# Designing a minibinder for a putative pre-16S rRNA nuclease

The surface this binder covers has two parts: a helical face toward the target's C-terminus, and a patch of strands and loops near its N-terminus. The target is a putative pre-16S rRNA nuclease from a Planctomycetota bacterium, and the binder is a 66-residue protein with three helices.

Target sequence: MRVLAVDLGTRRIGLASCNPEETLVLGAGVIERRPGDDPVPAVAAAARERGAETVVVGLPLNMDGSYGPKAAEAKAFSERLREALGTPVLLHDERLSSVEAEGRLRGVEGMSRAAKRAHTNQVAAQVILESFLSKRREKRQ

Starting binder: QNEKYDEALIQAQAITMAKTLRKYRGLSEKEAKELAKAYIELVKENGGDVDVDAVAKLFKKAFKSR

In silico complex, binder last:
């Protein structure tokens, strides 16, 4: 199944995609957000361009599992994206994805702090998609 | 014109790929590092942008050998 994962950041939206065999995950770009911009059209266009059959949106719960403002925004975004695309849009718990993404970028030599910030959302989207696919494999056993 | 590729992004992808190959595909550290290097070379040869299908095709043999 072709899946697009979305990390809905405040200033940037990170994207990642997988092949139909679900064996490989790559970053699929970053969308810059301006204040007041609706993120749905750009993400919908990216999903259509890549032939996504399902979209997975990161759900940034508080560490205690409660909904904060960012989790509420992600939920509202996913509902609107579902209406725009007509394909399934799923929420996936991402409480550790940003930490993991930053850790992966820390290993890159010569990368400035600005470059790390510019790519964190895309790597976070990859972590989200990897976690989602891993959980799917566990359910099928 | 644009950046043909972003070296920092290519490095981040390679690190992510190596971790994924070890964790979810059962490859050794050596195998994962070699495939990550092959990914970097493929991206550089193609001007910085390759799709996930092209990379998956390149790695098809490794995915069969777990």
């Amino acid at each position: 199944m072709r899946v697009l994962a979305v990390d809905l950041g405040t200033r940037r939206i990170g994207l990642a995609s997988c092949n139909p065999e679900e064996t490989l995950v790559l970053g699929a770009g970053v969308i810059e957000r301006r204040p007041g911009d609706d993120p749905v059209p750009a993400v919908a266009a990216a999903a259509r361009e890549r032939g996504a059959e399902t979209v997975v949106v990161g759900l940034p719960l508080n560490m205690d599992g409660s909904y904060g403002p960012k989790a509420a925004e992600a939920k509202a975004f996913s509902e609107r994206l579902r209406e725009a695309l007509g394909t399934p849009v799923l929420l996936h718990d991402e409480r550790l994805s940003s930490v993991e993404a930053e850790g992966r970028l820390r290993g890159v030599e010569g990368m400035s702090r600005a470059a790390k910030r510019a790519h964190t959302n895309q790597v976070a989207a990859q972590v989200i998609l990897e976690s989602f696919l891993s959980k799917r494999r566990e359910k099928r056993q | 014109q644009n950046e043909k590729y972003d070296e920092a992004l290519i490095q981040a992808q390679a690190i992510t790929m190596a971790k994924t190959l070890r964790k979810y595909r059962g490859l050794s550290e050596k195998e994962a590092k070699e495939l990550a290097k092959a990914y970097i070379e493929l991206v550089k040869e193609n001007g910085g942008d390759v799709d996930v299908d092209a990379v998956a095709k390149l790695f098809k043999k490794a995915f069969k050998s777990r």

At the outset, the binder's first helix lies along the helical face, meeting target R104, H119, Q126 and E130, while its third helix covers the patch around target L24 and L26. All structures and effects on binding described here come from computation, not experiment. Each design adds substitutions to the best binder so far, and they are carried forward only where stated.

1. How do V55->K and A56->Q affect the binder's recognition of the target? Prediction: recognition suffers. In the binder's third helix, V55 rests against target L24 and L26, and A56 against target N19. The variant cannot be placed reliably on the target, so its contacts are unknown. Long polar side chains may fit this partly hydrophobic patch poorly.

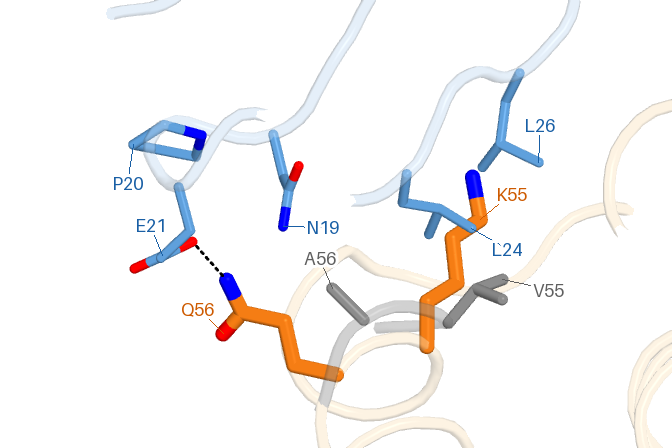
V55->K and A56->Q near target N19, L24 and L26, with old side chains gray, new ones orange and target residues blue. Each close-up shows one of several predicted models, with close polar atoms joined by dashes; the text counts only contacts that most of the models share.

2. Is the variant with Q13->Y and D53->Q expected to strengthen or weaken binding? Prediction: it weakens binding. Binder Q13, in the first helix, only grazes the target, whereas D53, in the third, forms a salt bridge with target R2. No dependable binding geometry emerges for the variant. Losing the charge pair is a plausible cause, but so is the tyrosine's bulk.

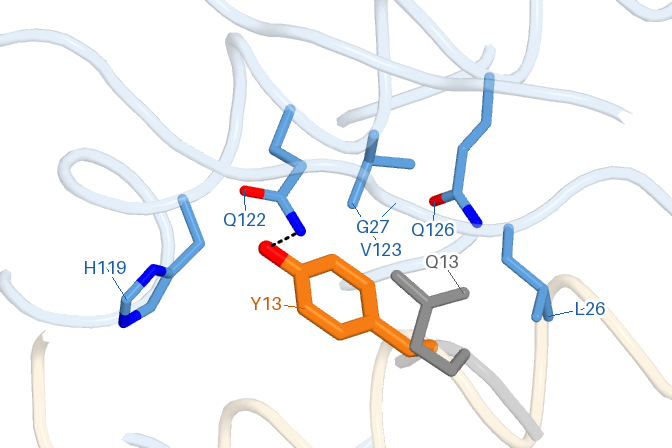
Q13->Y near target L26, G27, Q122 and Q126.

3. True or false: A8->F with L9->R strengthens binding. Prediction: false; binding is essentially unchanged. Early in the first helix, phenylalanine keeps alanine's contact with target M111 and adds G110, while arginine lies against target H119 as leucine does. Touching more of the target's loop brings no evident benefit.

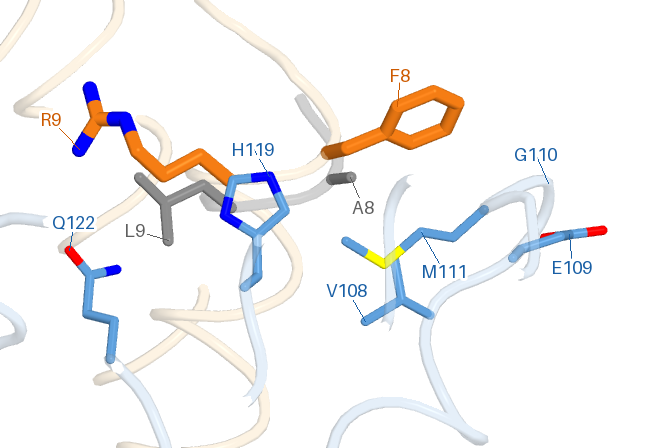
A8->F and L9->R beside target G110, M111 and H119.

4. What do A12->L and T20->S do to recognition? Prediction: recognition improves. In the first helix, binder A12 hardly reaches target L105 and V108, but leucine settles against both and against V123. Serine keeps threonine's hydrogen bond to target E130, with less packing. Filling a hydrophobic hollow is the likelier explanation, though neither substitution is tested alone. Both are carried forward.

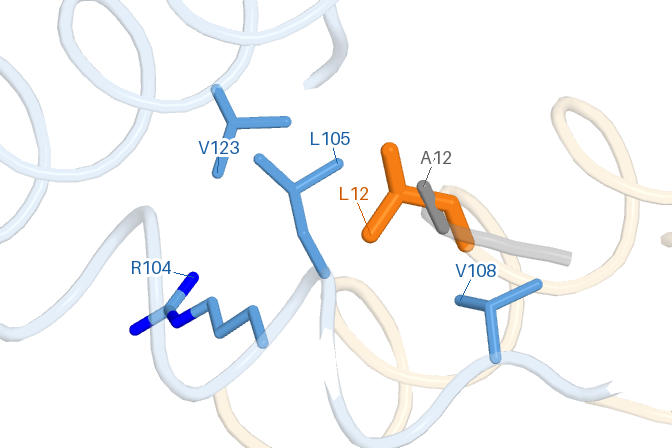
A12->L among target L105, V108 and V123.

5. Should A8->E and L9->E strengthen or weaken binding? Prediction: neither; binding stays about level with the best design so far. The glutamates keep the existing contacts, position 8 with target M111 and position 9 with target H119. These sites may be exposed enough for a charged tip to stay in water.

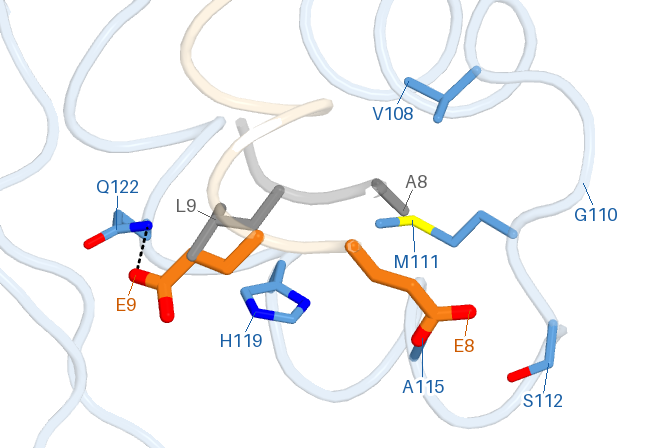
A8->E and L9->E beside target M111 and H119.

6. True or false: L12->V with I15->L strengthens binding. Prediction: false; binding hardly changes. Binder V12 still meets target L105 and V108 but trades V123 for M111. One turn along the helix, leucine keeps isoleucine's contact with target V108 and adds G107. This area seems to accept more than one aliphatic shape.

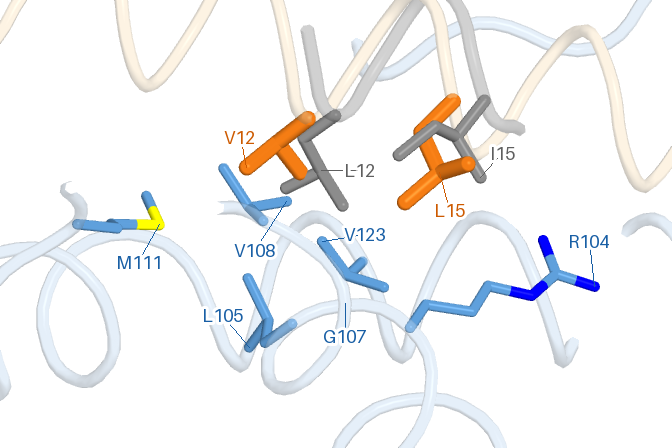
L12->V and I15->L near target L105, G107, V108, M111 and V123.

7. How does recognition respond to R25->Q and F59->Y? Prediction: it looks essentially the same. At the end of the first helix, glutamine touches target T23 just as arginine does. In the third helix, the ring at position 59 exchanges target L24 for T23, apparently at little cost.

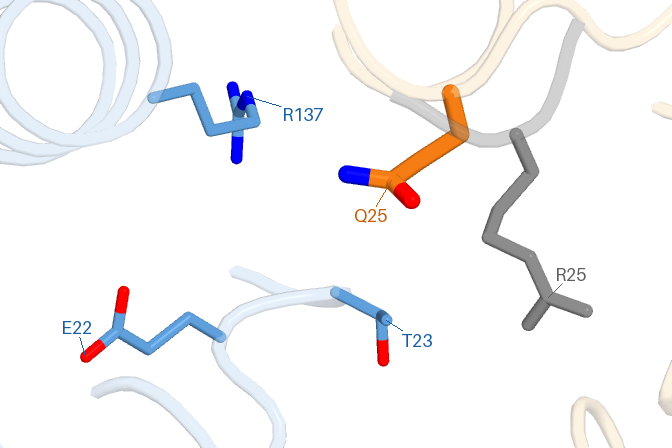
R25->Q near target E22, T23 and R137.

8. Does the variant with L9->N and F59->E bind more strongly or more weakly? Prediction: neither; binding is about the same. Asparagine stays against target H119 and adds a hydrogen bond to Q122. Glutamate gives up phenylalanine's packing with target L24 and only brushes the surface. A gain and a loss may cancel, or both may be small.

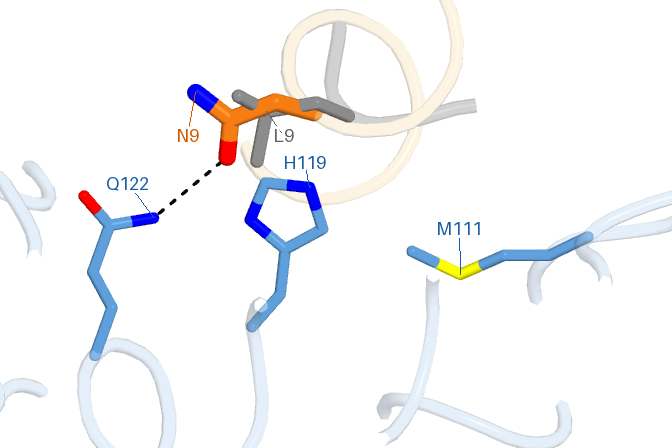
L9->N beside target M111, H119 and Q122.

9. True or false: Q11->L with V52->T strengthens binding. Prediction: false; binding gets weaker. Binder V52, in the third helix, nestles among target C18, N19, L24 and L26. Threonine loses the L26 contact, and binder F59 also comes away from target L24. Position 11, in the first helix, only skims the target before and after. This points to the hydroxyl at position 52 suiting its hydrophobic neighbours poorly, although Q11->L may contribute.

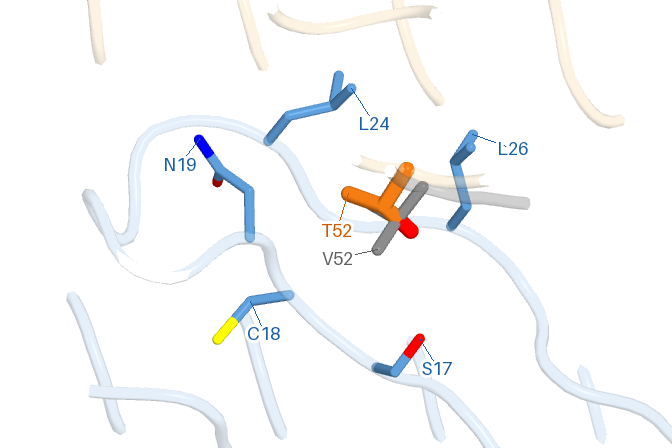
V52->T among target C18, N19, L24 and L26.

10. What is the effect of D6->N and V55->T on recognition? Prediction: essentially none. Binder D6, in a loop, has only a faint contact with target H119, and asparagine has no lasting one. Threonine preserves valine's contacts with target L24 and L26. Position 55 thus appears to tolerate a hydroxyl when valine's shape is kept.

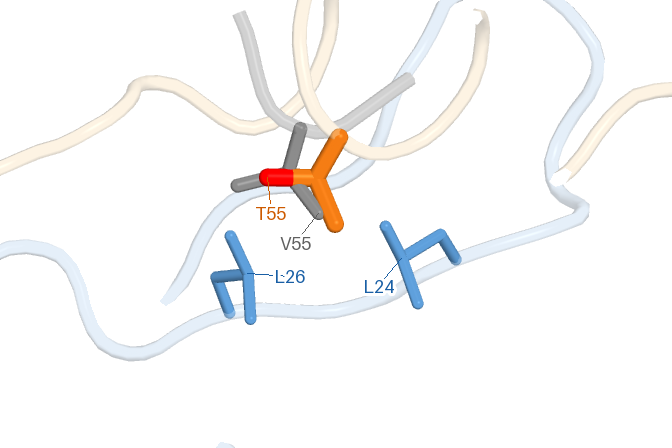
V55->T beside target L24 and L26.

11. Do Q11->Y and R25->Y tighten or loosen binding? Prediction: neither; binding stays much as it is. Binder Q11 grazes target V108 and E109, and its replacement finds no stable partner. Tyrosine at position 25 takes over arginine's contact with target T23. Neither ring gains a new contact, which may explain the result.

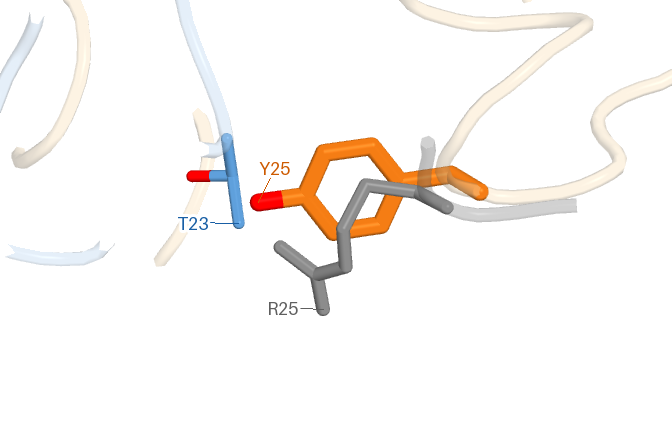
R25->Y beside target T23.

12. True or false: K23->H with V52->M strengthens binding. Prediction: false; binding weakens. Binder K23, in the first helix, has no persistent target contact at this stage, while V52 sits among target C18, N19, L24 and L26. The variant's placement is uncertain, so we can only infer that methionine may be too long or flexible for valine's site.

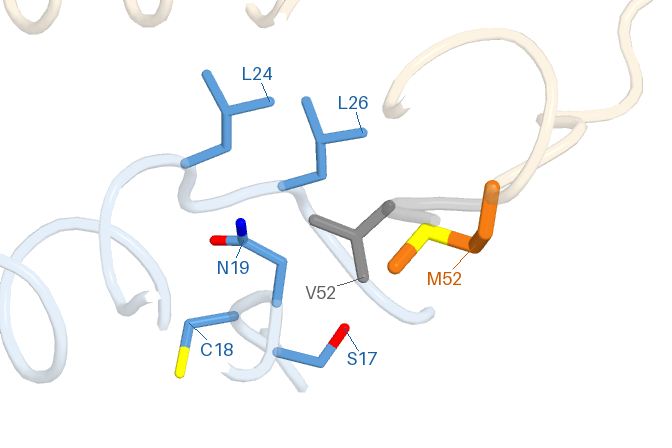
V52->M near target C18, N19, L24 and L26, with the variant laid onto the earlier design's pose.

13. How well is the target recognised after V52->T and A56->Y? Prediction: recognition suffers. Binder V52 and A56 both touch target N19 in the strand patch, and the variant yields no trustworthy bound structure. Threonine may be unfavorable as in design 9, and tyrosine may crowd a space that suits alanine.

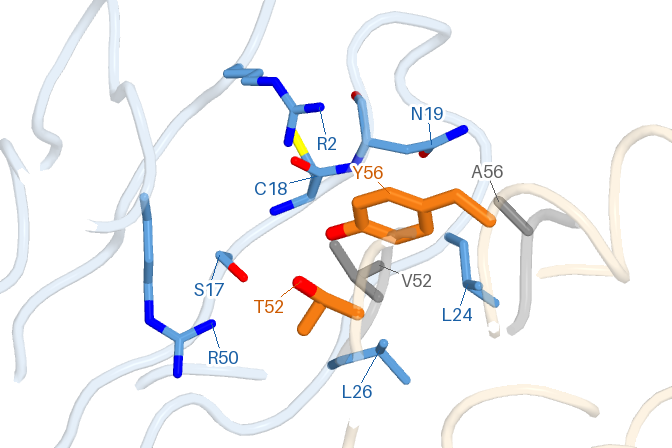
V52->T and A56->Y near target C18, N19, L24 and L26.

14. Is binding stronger or weaker with D6->Y and A8->F? Prediction: neither; it stays about the same. Tyrosine loses aspartate's glancing contact with target H119, and phenylalanine again adds target G110 to M111. Neighbouring binder Y5 now touches target A115 and H119 and hydrogen-bonds to the latter. The contacts do not explain why these additions bring no gain.

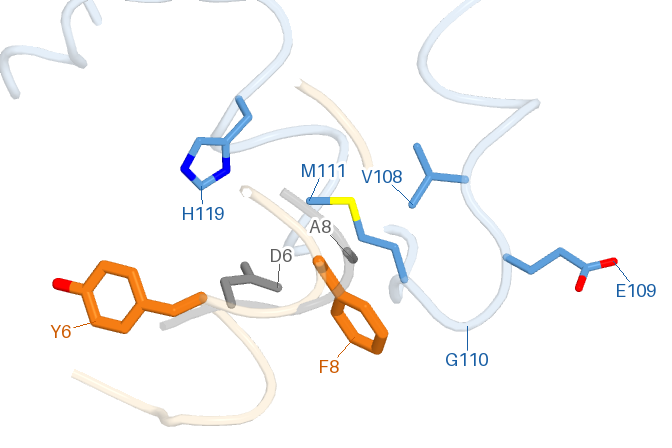
D6->Y and A8->F near target G110, M111 and H119.

15. True or false: K19->A with Y24->V strengthens binding. Prediction: true, and by a large margin. In the first helix, binder K19 lies against target R104, and alanine mostly withdraws from it, perhaps relieving repulsion between positive charges. Binder Y24 contacts target E130 and S134; valine contacts T23 and E130 and makes a backbone hydrogen bond to target R137. Elsewhere, binder I15 gains target R104 and G107, and binder K23 gains target E130, while binder Q13 loses hydrogen bonds to target G27 and Q126. The smaller side chains may let the helix seat better, but their contributions cannot be separated. Both are carried forward.

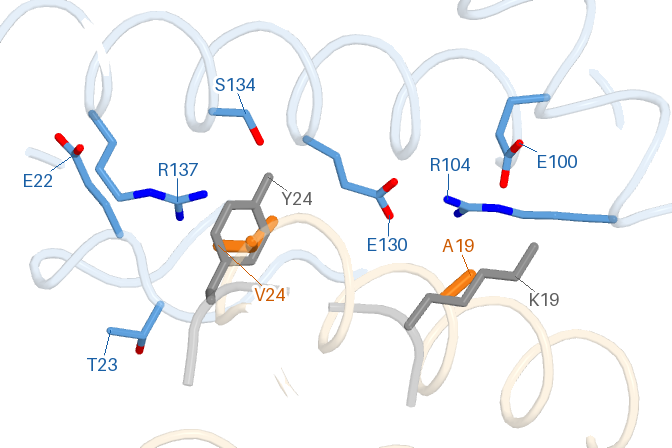
K19->A and Y24->V near target T23, R104, E130, S134 and R137.

16. What happens to recognition with Q11->L and T16->E? Prediction: it suffers greatly. In the best design so far, binder Q11 touches target V108 and hydrogen-bonds to the backbone of E109; leucine does neither. Midway along the first helix, T16 rests on target Q126, whereas glutamate forms a salt bridge with target R104 but sits near the like charge of E130. The binder shifts: its L12 leaves target H119 and V123 for R104, its I15 loses R104, and its Q13 regains a hydrogen bond to target Q126. Repulsion and lost contacts probably outweigh the new salt bridge.

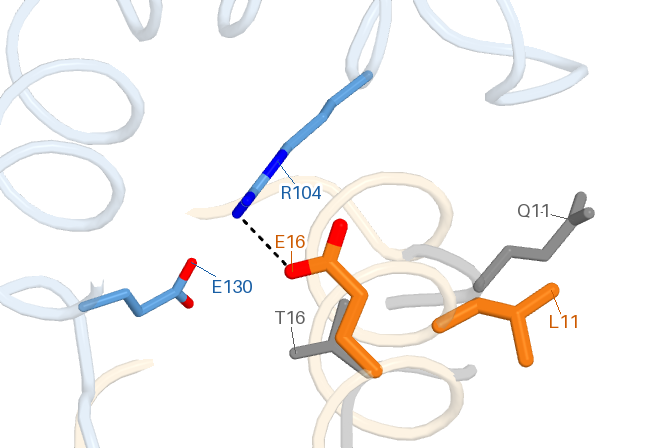
Q11->L and T16->E with target R104 and E130, the old binder laid onto the new pose.

17. Are T16->N and R25->M expected to strengthen or weaken binding? Prediction: they strengthen it. Asparagine keeps threonine's packing with target Q126 and hydrogen-bonds to both R104 and Q126. Methionine retains arginine's contact with target T23, while binder I15 loses target G107 and V108. A neutral amide plausibly engages target R104 without repelling E130, though methionine may share the credit. Both are carried forward.

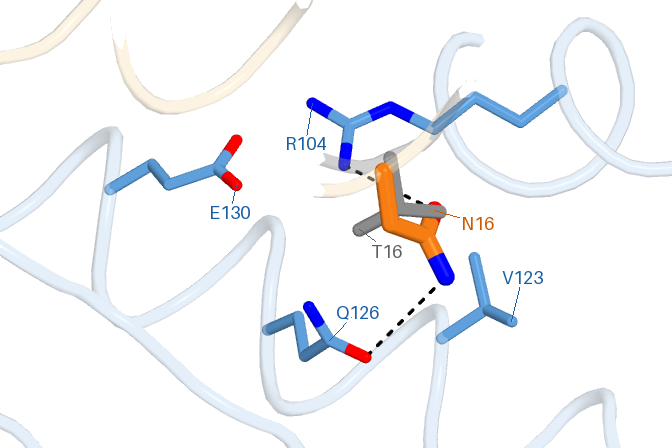
T16->N among target R104, Q126 and E130.

18. True or false: A8->E, L9->E, Q13->M and V52->I together strengthen binding. Prediction: true; binding improves. Position 8 adds target V108 and G110 to its M111 contact, and position 9 adds a hydrogen bond to its packing with target H119. Binder I15 regains target G107. Position 13 has no lasting contact before or after, and isoleucine keeps valine's partners, target C18, N19, L24 and L26. Since the glutamates make little difference in design 5, a snugger fit at position 52 is a tempting explanation, but the background has changed and no substitution is isolated. All four are kept.

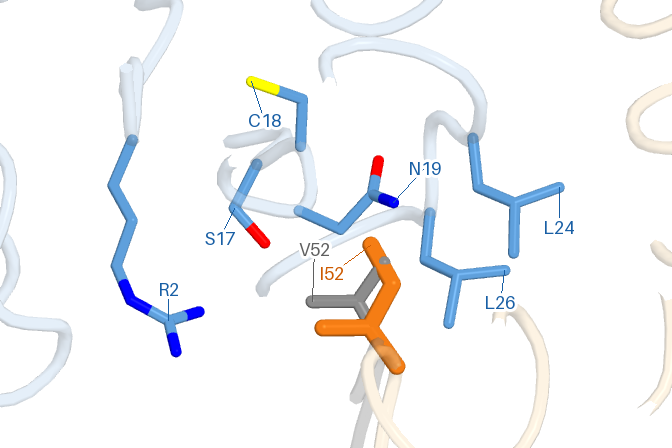
V52->I among target C18, N19, L24 and L26.

Design 18 is the best overall and is predicted to bind far better than the start. It carries A8->E, L9->E, A12->L, Q13->M, T16->N, K19->A, T20->S, Y24->V, R25->M and V52->I.

Final binder: QNEKYDEEEIQLMAINMAASLRKVMGLSEKEAKELAKAYIELVKENGGDVDIDAVAKLFKKAFKSR

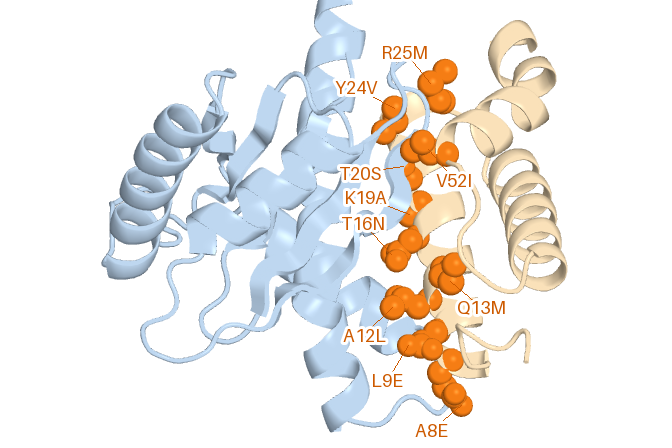
The final complex, with the target pale blue, the binder pale orange and side chains that differ from the start as orange spheres.

Along the target's helical face, the predictions favor an aliphatic residue such as leucine at binder position 12, against target L105 and V108. They also favor a neutral amide at 16, linking target R104 and Q126, and a small hydroxyl side chain at 20 for target E130. Compact, uncharged residues are favored as a pair at 19 and 24. Positions 8, 9 and 25 accept varied chemistry.

On the strand patch, the predictions favor valine or isoleucine at binder position 52, a valine-shaped residue at 55, alanine at 56, and aspartate at 53 to pair with target R2. They argue against threonine or methionine at 52, long or bulky residues at 55 and 56, a negative charge at 16, and leucine in place of glutamine at 11, though each warning rests on substitutions made in pairs.